# Tuning a nanobody against a phage coil-containing protein

Target, a coil-containing protein from unclassified Caudoviricetes: MATLFIHAVIETQTKLEALHGLVTAFKMPKELGAAIGEASTRCKQLEDSIRRDSRLEAQLNIDEFKSYAQEALIITVNLGEPTIGNLLDRIFNEMNNDI

Starting binder, a 116-residue nanobody (VHH): EVQLVESGGGLVQAGGSLRLFCAASGFISSKVLIAWLRQAPGKRREWVALIRNPSRIRYADSVKDRFTISRDNAKNTVSLQMNSLKPEDTAIYFCARPDSQFKILWGQGTQVTVSS

Folding the sequences together gives this model.
Amino acid sequence: MATLFIHAVIETQTKLEALHGLVTAFKMPKELGAAIGEASTRCKQLEDSIRRDSRLEAQLNIDEFKSYAQEALIITVNLGEPTIGNLLDRIFNEMNNDI
Amino acid sequence: EVQLVESGGGLVQAGGSLRLFCAASGFISSKVLIAWLRQAPGKRREWVALIRNPSRIRYADSVKDRFTISRDNAKNTVSLQMNSLKPEDTAIYFCARPDSQFKILWGQGTQVTVSS
């Protein structure tokens, strides 16, 4: 049943929106904020795709989510802010285990 | 299994240009993200540029308008054209690929030295 999967997607989107706010407030690189924001957007689109039972759209949104997650993780390599990098890594890997 | 090998590093004068190459040993889908990062002596490794297909390209502010990343899928290579080089661009340059488990596969690095 897709209900438990949708809850994981919503939880991930919620965490990413909160982190996007923190990244913006801490004046981190705009590219990091953009990547987190895009990953969050793909979570919203993934939820919608799941509710429509559109497997092709869902897979496309999963692929794009992973791509933006990879961008965010690459960008955080140099920041010297281990808290943000660790949170992103945990959020993305928890989501990746569900998708 | 994929291996990444950088090449094209060397010594160049300030204001000069250099082109780095990142070759991959296995098939890489056009959806796979490849990035360049660099590490100057005594500093943390920092992101420089990244590319995904079809045209998702991002640059760090410090290199924007001077560096150009490009991909040749037929040759399984990614290159970094570096123009208007400055002494602060001196570093070991690494190409990198995050995998589906968000682990980063690194190349061995190639040294770029910009003299004043």
């Amino acid at each position: 049943m897709a209900t438990l999967f949708i809850h994981a997607v919503i939880e991930t989107q919620t965490k990413l929106e909160a982190l996007h706010g923190l990244v913006t407030a801490f004046k981190m690189p705009k590219e990091l904020g953009a990547a987190i924001g895009e990953a969050s957007t793909r979570c919203k689109q993934l939820e919608d795709s799941i509710r429509r039972d559109s497997r092709l759209e869902a897979q496309l949104n999963i692929d794009e989510f992973k791509s933006y997650a990879q961008e965010a993780l690459i960008i955080t390599v140099n920041l010297g802010e281990p808290t943000i990098g660790n949170l992103l890594d945990r959020i993305f890997n928890e989501m990746n285990n569900d998708i | 299994e994929v291996q990444l090998v950088e090449s094209g590093g060397g010594l160049v004068q300030a204001g000069g240009s250099l082109r780095l190459f990142c070759a991959a040993s296995g098939f890489i889908s056009s959806k796979v993200l490849i990035a360049w990062l660099r590490q100057a002596p005594g500093k943390r490794r920092e992101w420089v540029a990244l590319i995904r297909n079809p045209s998702r390209i991002r640059y760090a502010d410090s290199v924007k308008d001077r560096f150009t990343i490009s991909r040749d899928n037929a040759k399984n290579t990614v290159s970094l054209q570096m123009n208007s080089l400055k002494p602060e661009d001196t570093a070991i340059y690494f190409c990198a690929r995050p995998d589906s488990q968000f682990k980063i596969l690194w190349g061995q690095g190639t040294q770029v030295t910009v003299s004043s």

The site centred on the target's helical stretch from Asp63 to Ile75, flanked by Lys30 and Glu31, the Val77 to Gly80 loop, and Phe92, Asn93 and Asn96. Numbering is sequential along each chain, not an antibody scheme. All structures and effects on binding were computed, not measured.

## The CDR1 and CDR3 edges

The first step combined Val32Asp in CDR1 with Gln101Asn in CDR3, and the target was predicted to find this a tighter partner. Position 32 made no steady contact either way. Gln101 had only grazed target Asn93 and Asn96, whereas the shorter Asn101 hydrogen-bonded to Asn96. That bond was a plausible cause, but neither substitution was tested alone. Both went into the current lead.

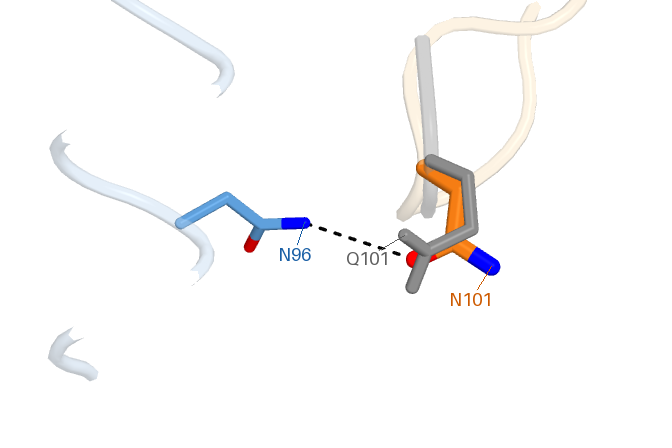
Gln101Asn beside target Asn96, with the old side chain gray, the new one orange and target residues blue. Here and below, any dashes link polar atoms that lie close in one sampled model; the discussion ignores those that don't recur across predictions.

After Leu33Thr in CDR1, the binder showed a predicted gain in affinity, and the substitution was kept. Leu33 had packed against target Gln70 and Glu71, while Thr33 only brushed Ser67, Gln70 and Ile74. A small polar residue may have suited these mostly polar neighbours, though the contacts did not clearly explain the gain.

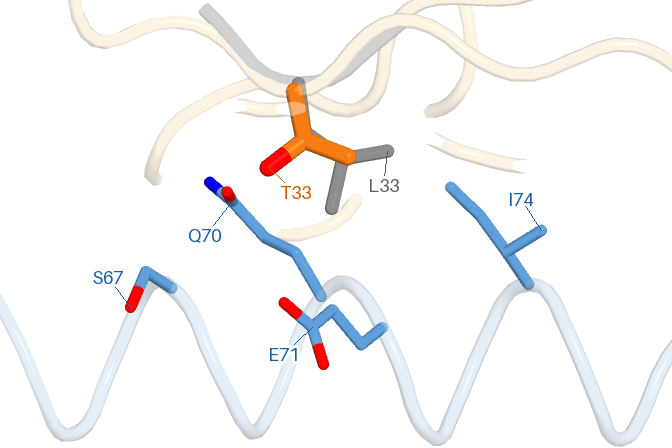
Leu33Thr with target Ser67, Gln70, Glu71 and Ile74.

## CDR2 and the acidic face

With Asn53Arg in CDR2, the modelled binder gripped the target worse than the current lead did. Neither residue touched the target steadily, so direct contacts offered no explanation.

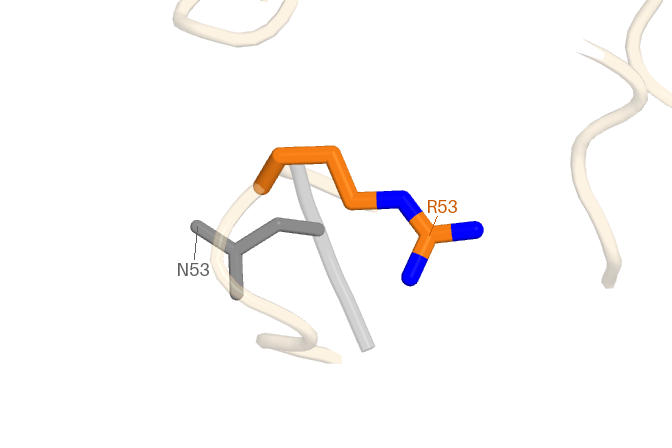
Asn53Arg, with no target residue close enough to draw.

The binder with Leu50Pro and Arg52Trp, both in CDR2, was expected to bind far less avidly. Leu50 had rested on target Glu71 and Ile75, and Arg52 had paired with Glu64 and lain against Ser67. The variant could not be placed on the target with confidence. Proline may have distorted the strand, or tryptophan crowded the helix, but their effects could not be separated.

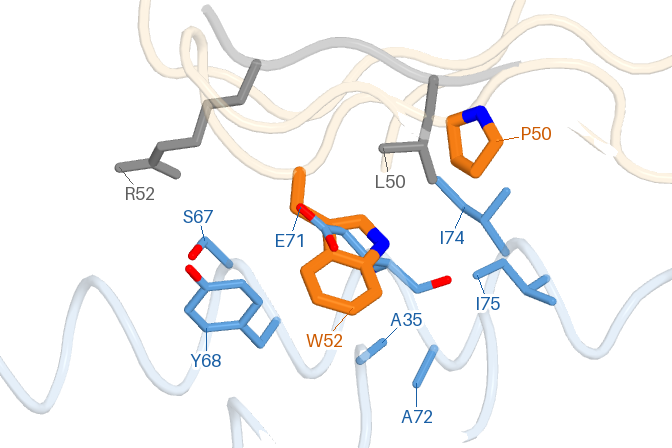
Leu50Pro and Arg52Trp laid onto the earlier pose, with target Ala35, Ser67, Tyr68, Glu71, Ala72, Ile74 and Ile75.

With Leu50Phe in place, the binder underperformed the current lead in the prediction. The ring met the same target residues, Glu71 and Ile75, but binder Trp47 lost its packing on Ile74, and binder Arg58 its packing on Glu31 and Glu71. The extra bulk probably unsettled these neighbours.

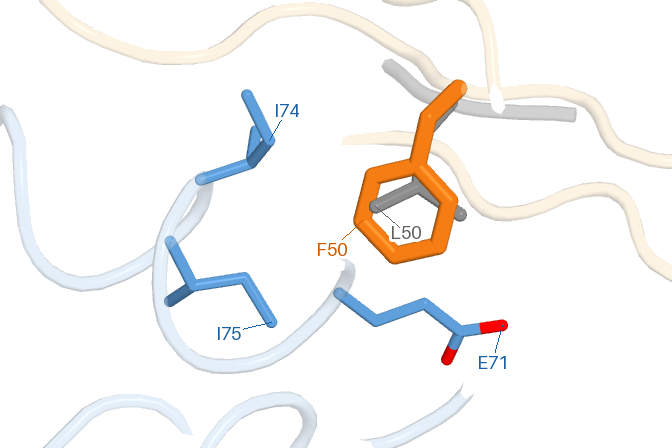
Leu50Phe with target Glu71, Ile74 and Ile75.

## CDR3 and the surface around Leu73

When Phe102Trp was engineered into CDR3, the target was predicted to find a much looser partner. Phe102 had nestled among target Lys66, Ala69, Gln70, Leu73, Phe92 and Asn96. Tryptophan kept these, reached Asn93 and hydrogen-bonded to the Phe92 backbone. However, binder Asp99 lost its backbone hydrogen bond to Gln70, and binder Arg58 again lost packing. The larger ring may have fitted only by shifting the binder.

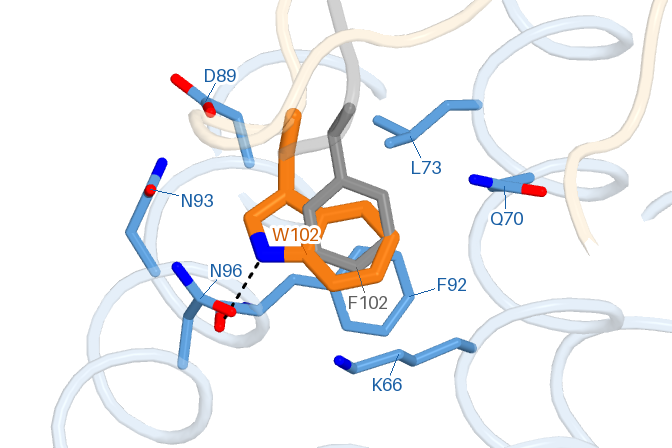
Phe102Trp with target Lys66, Gln70, Leu73, Asp89, Phe92, Asn93 and Asn96.

After Pro98Ile in CDR3, computed affinity rose, and this variant became the current lead. Proline had packed on target Gln70 and Ile74. Isoleucine also reached Leu73 and made a backbone hydrogen bond to Gln70, plausibly helped by the backbone NH that proline lacks. Binder Lys31 gained a salt bridge to target Asp63 and a backbone bond to Gln70, while binder Arg52 gave up its bridge to Glu64.

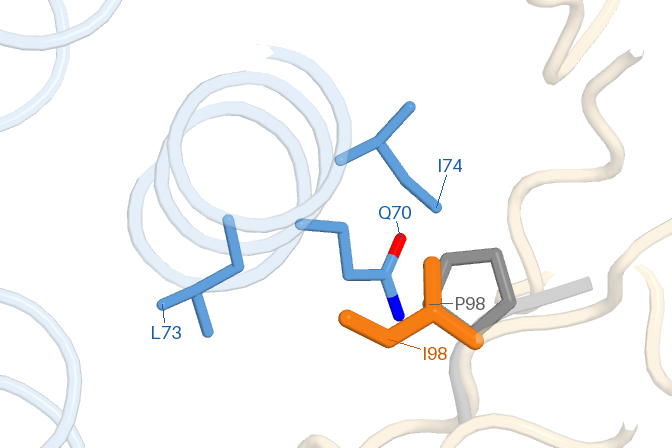
Pro98Ile with target Gln70, Leu73 and Ile74.

## The polar rim from Asp63 to Gln70

With Thr33Leu and Asn53Arg together, the modelled binder gripped the target about as well as the current lead, which stayed unchanged. Thr33 had by now been hydrogen-bonding to target Gln70, and leucine traded that for packing on Gln70, Glu71 and Ile74. Arg53 formed a salt bridge to target Glu64, which asparagine had not reached.

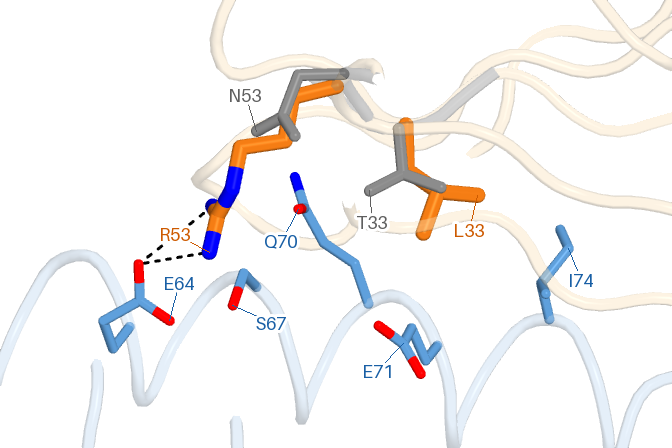
Thr33Leu and Asn53Arg with target Glu64, Ser67, Gln70, Glu71 and Ile74.

The binder with Asn53Arg alone was expected to bind about as avidly as the current lead, and was not adopted. The Glu64 bridge formed again, but binder Thr33 lost its backbone bond to target Gln70. Exposed salt bridges often add little, since water already satisfies both charges. Comparison with the previous step also suggested that threonine's edge over leucine depended on the surrounding sequence.

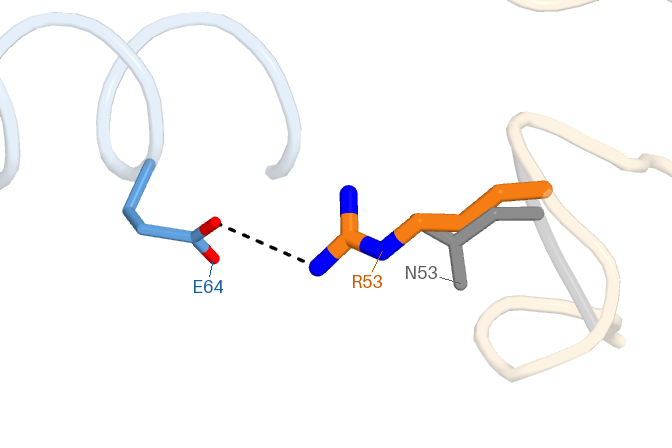
Asn53Arg with target Glu64.

With Ser100Met in CDR3, the binder matched the current lead in predicted affinity and was set aside. Methionine kept serine's backbone hydrogen bond to target Lys66 and added packing on Asp63 and Lys66, while binder Lys31 stopped packing on Asp63. A greasy side chain apparently had little to gain on this charged rim.

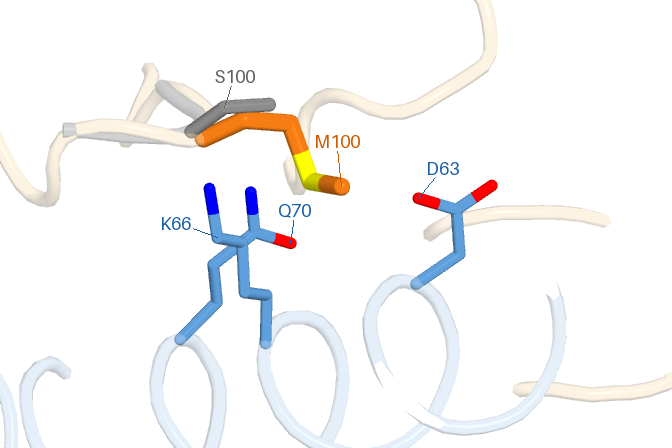
Ser100Met with target Asp63, Lys66 and Gln70.

When Ser100Thr was introduced, the target was predicted to find an essentially unchanged partner, so serine stayed. The same bond to target Lys66 persisted, suggesting that this position worked mainly through its backbone.

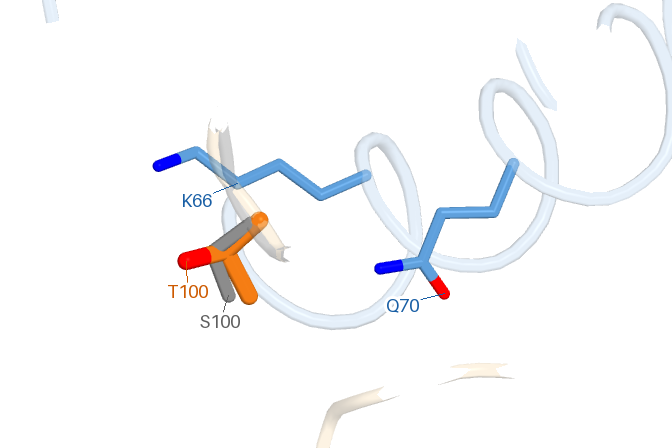
Ser100Thr with target Lys66 and Gln70.

## Around Ile74, Glu71 and Asn96

After Ala35Tyr in CDR1, the binder showed a large predicted loss in affinity. Alanine had sat against target Ile74, and with tyrosine no reliable complex emerged. There was probably no room for a ring where a methyl group already touched the helix.

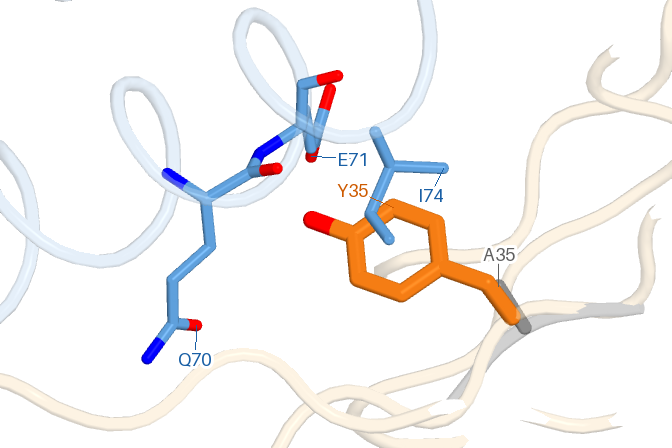
Ala35Tyr laid onto the earlier pose, with target Gln70, Glu71 and Ile74.

With Ile98Tyr in CDR3, the modelled grip was worse than the current lead's. Tyrosine still covered target Gln70, Leu73 and Ile74, but the backbone hydrogen bond to Gln70 disappeared. Since tyrosine also has a backbone NH, the right side-chain shape seemed necessary to position that bond.

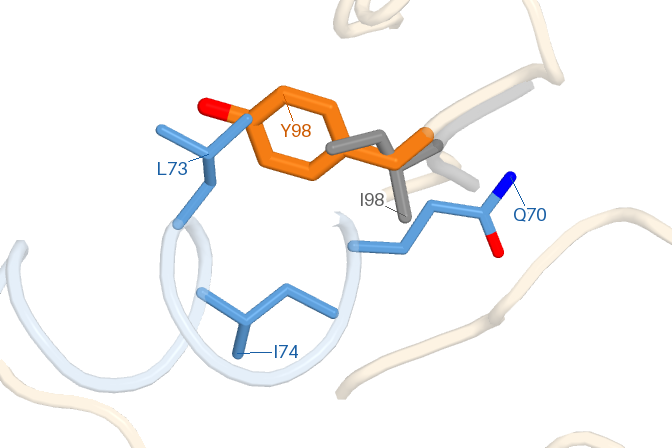
Ile98Tyr with target Gln70, Leu73 and Ile74.

The binder with Arg58Ala in CDR2 was expected to bind less avidly. Arginine's salt bridge to target Glu71 vanished, and alanine made no lasting contact. Binder Arg56 also lost its bridge to Glu64, and binder Leu50 its packing on Ile74, so Arg58 may have helped seat all of CDR2.

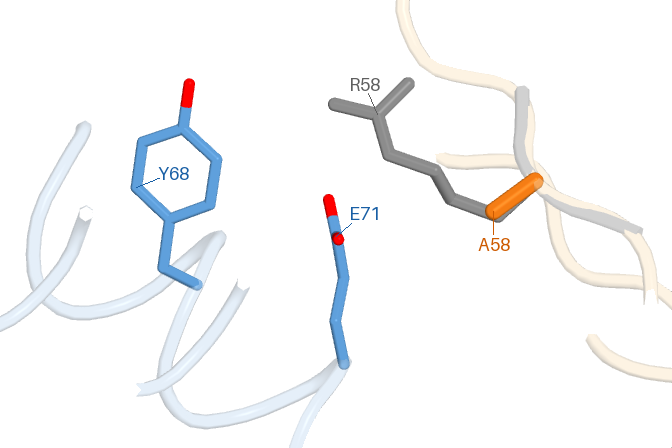
Arg58Ala with target Tyr68 and Glu71.

With Asn101Ser and Ile104Glu in CDR3, the binder was predicted to underperform the current lead by a wide margin. Serine lost the hydrogen bond to target Asn96, and binder Ser100 lost its bond to Lys66. Ile104 had lightly touched target Ile74 and Val77, whereas glutamate made no steady contact. Either the lost bonds or a charge beside this hydrophobic patch could have been responsible.

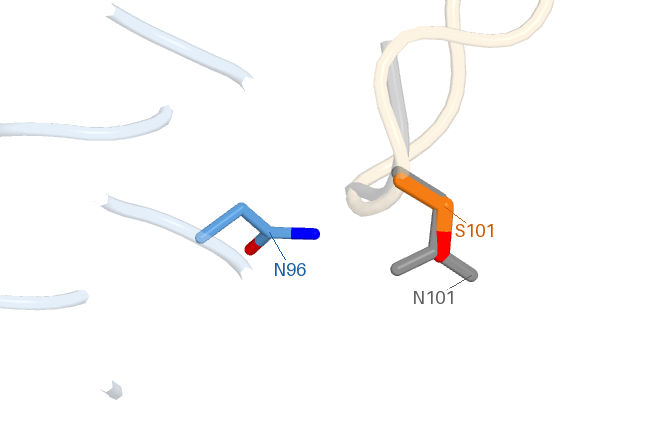
Asn101Ser with target Asn96.

When Arg58Glu and Tyr59Trp were built into CDR2, the target was predicted to find a far looser partner. Glu58 replaced the salt bridge with a negative charge close to target Glu31 and Glu71. Position 59 only skimmed Glu31 with either ring. Repulsion was the likelier cause, consistent with Arg58Ala, although Tyr59Trp was never tested separately.

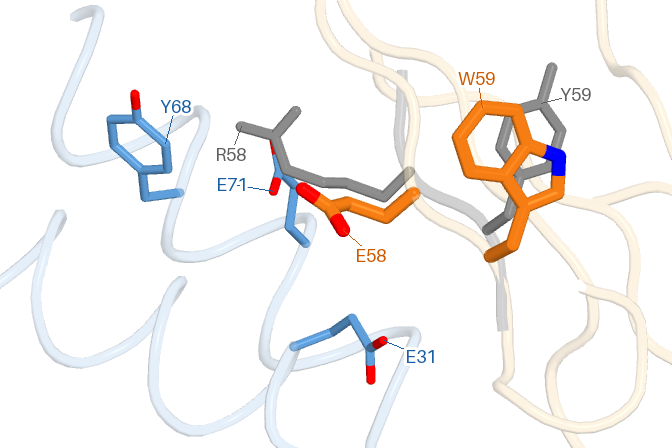
Arg58Glu and Tyr59Trp with target Glu31, Tyr68 and Glu71.

## What this target wants from a binder

The best design carried Val32Asp, Leu33Thr, Pro98Ile and Gln101Asn. It had a confidently modelled interface and was predicted to bind far better than the start.

Final sequence: EVQLVESGGGLVQAGGSLRLFCAASGFISSKDTIAWLRQAPGKRREWVALIRNPSRIRYADSVKDRFTISRDNAKNTVSLQMNSLKPEDTAIYFCARIDSNFKILWGQGTQVTVSS

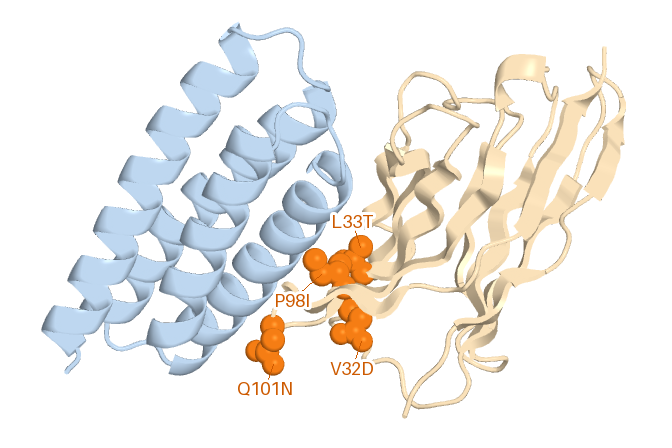
The final complex, with the target pale blue, the binder pale orange and side chains that differ from the start as orange spheres.

The predictions favored closely fitted nonpolar side chains over target Leu73, Ile74 and Ile75: a small Ala35, aliphatic Leu50 and Ile98, and Phe102 reaching toward target Phe92. Binder Trp47, Leu37 and Trp106, none of them varied, extended that cover across to target Val77.

Around this core, the predictions favored a positive CDR2, with Arg58 paired to target Glu71 and the untested Arg56 bridging Glu64 and Glu71. Target Gln70 took hydrogen bonds from binder Lys31, Thr33, Ile98 and Asp99, largely through backbone atoms, and binder Asn101 bonded to target Asn96. Position 100 tolerated serine, threonine or methionine, while arginine at 53 brought no predicted benefit.

The predictions argued against larger aromatic side chains at binder positions 35, 50, 98 and 102, and against removing the positive charge at 58. Glutamate at 58 or 104 and proline at 50 also looked risky, though each was tested only alongside another substitution.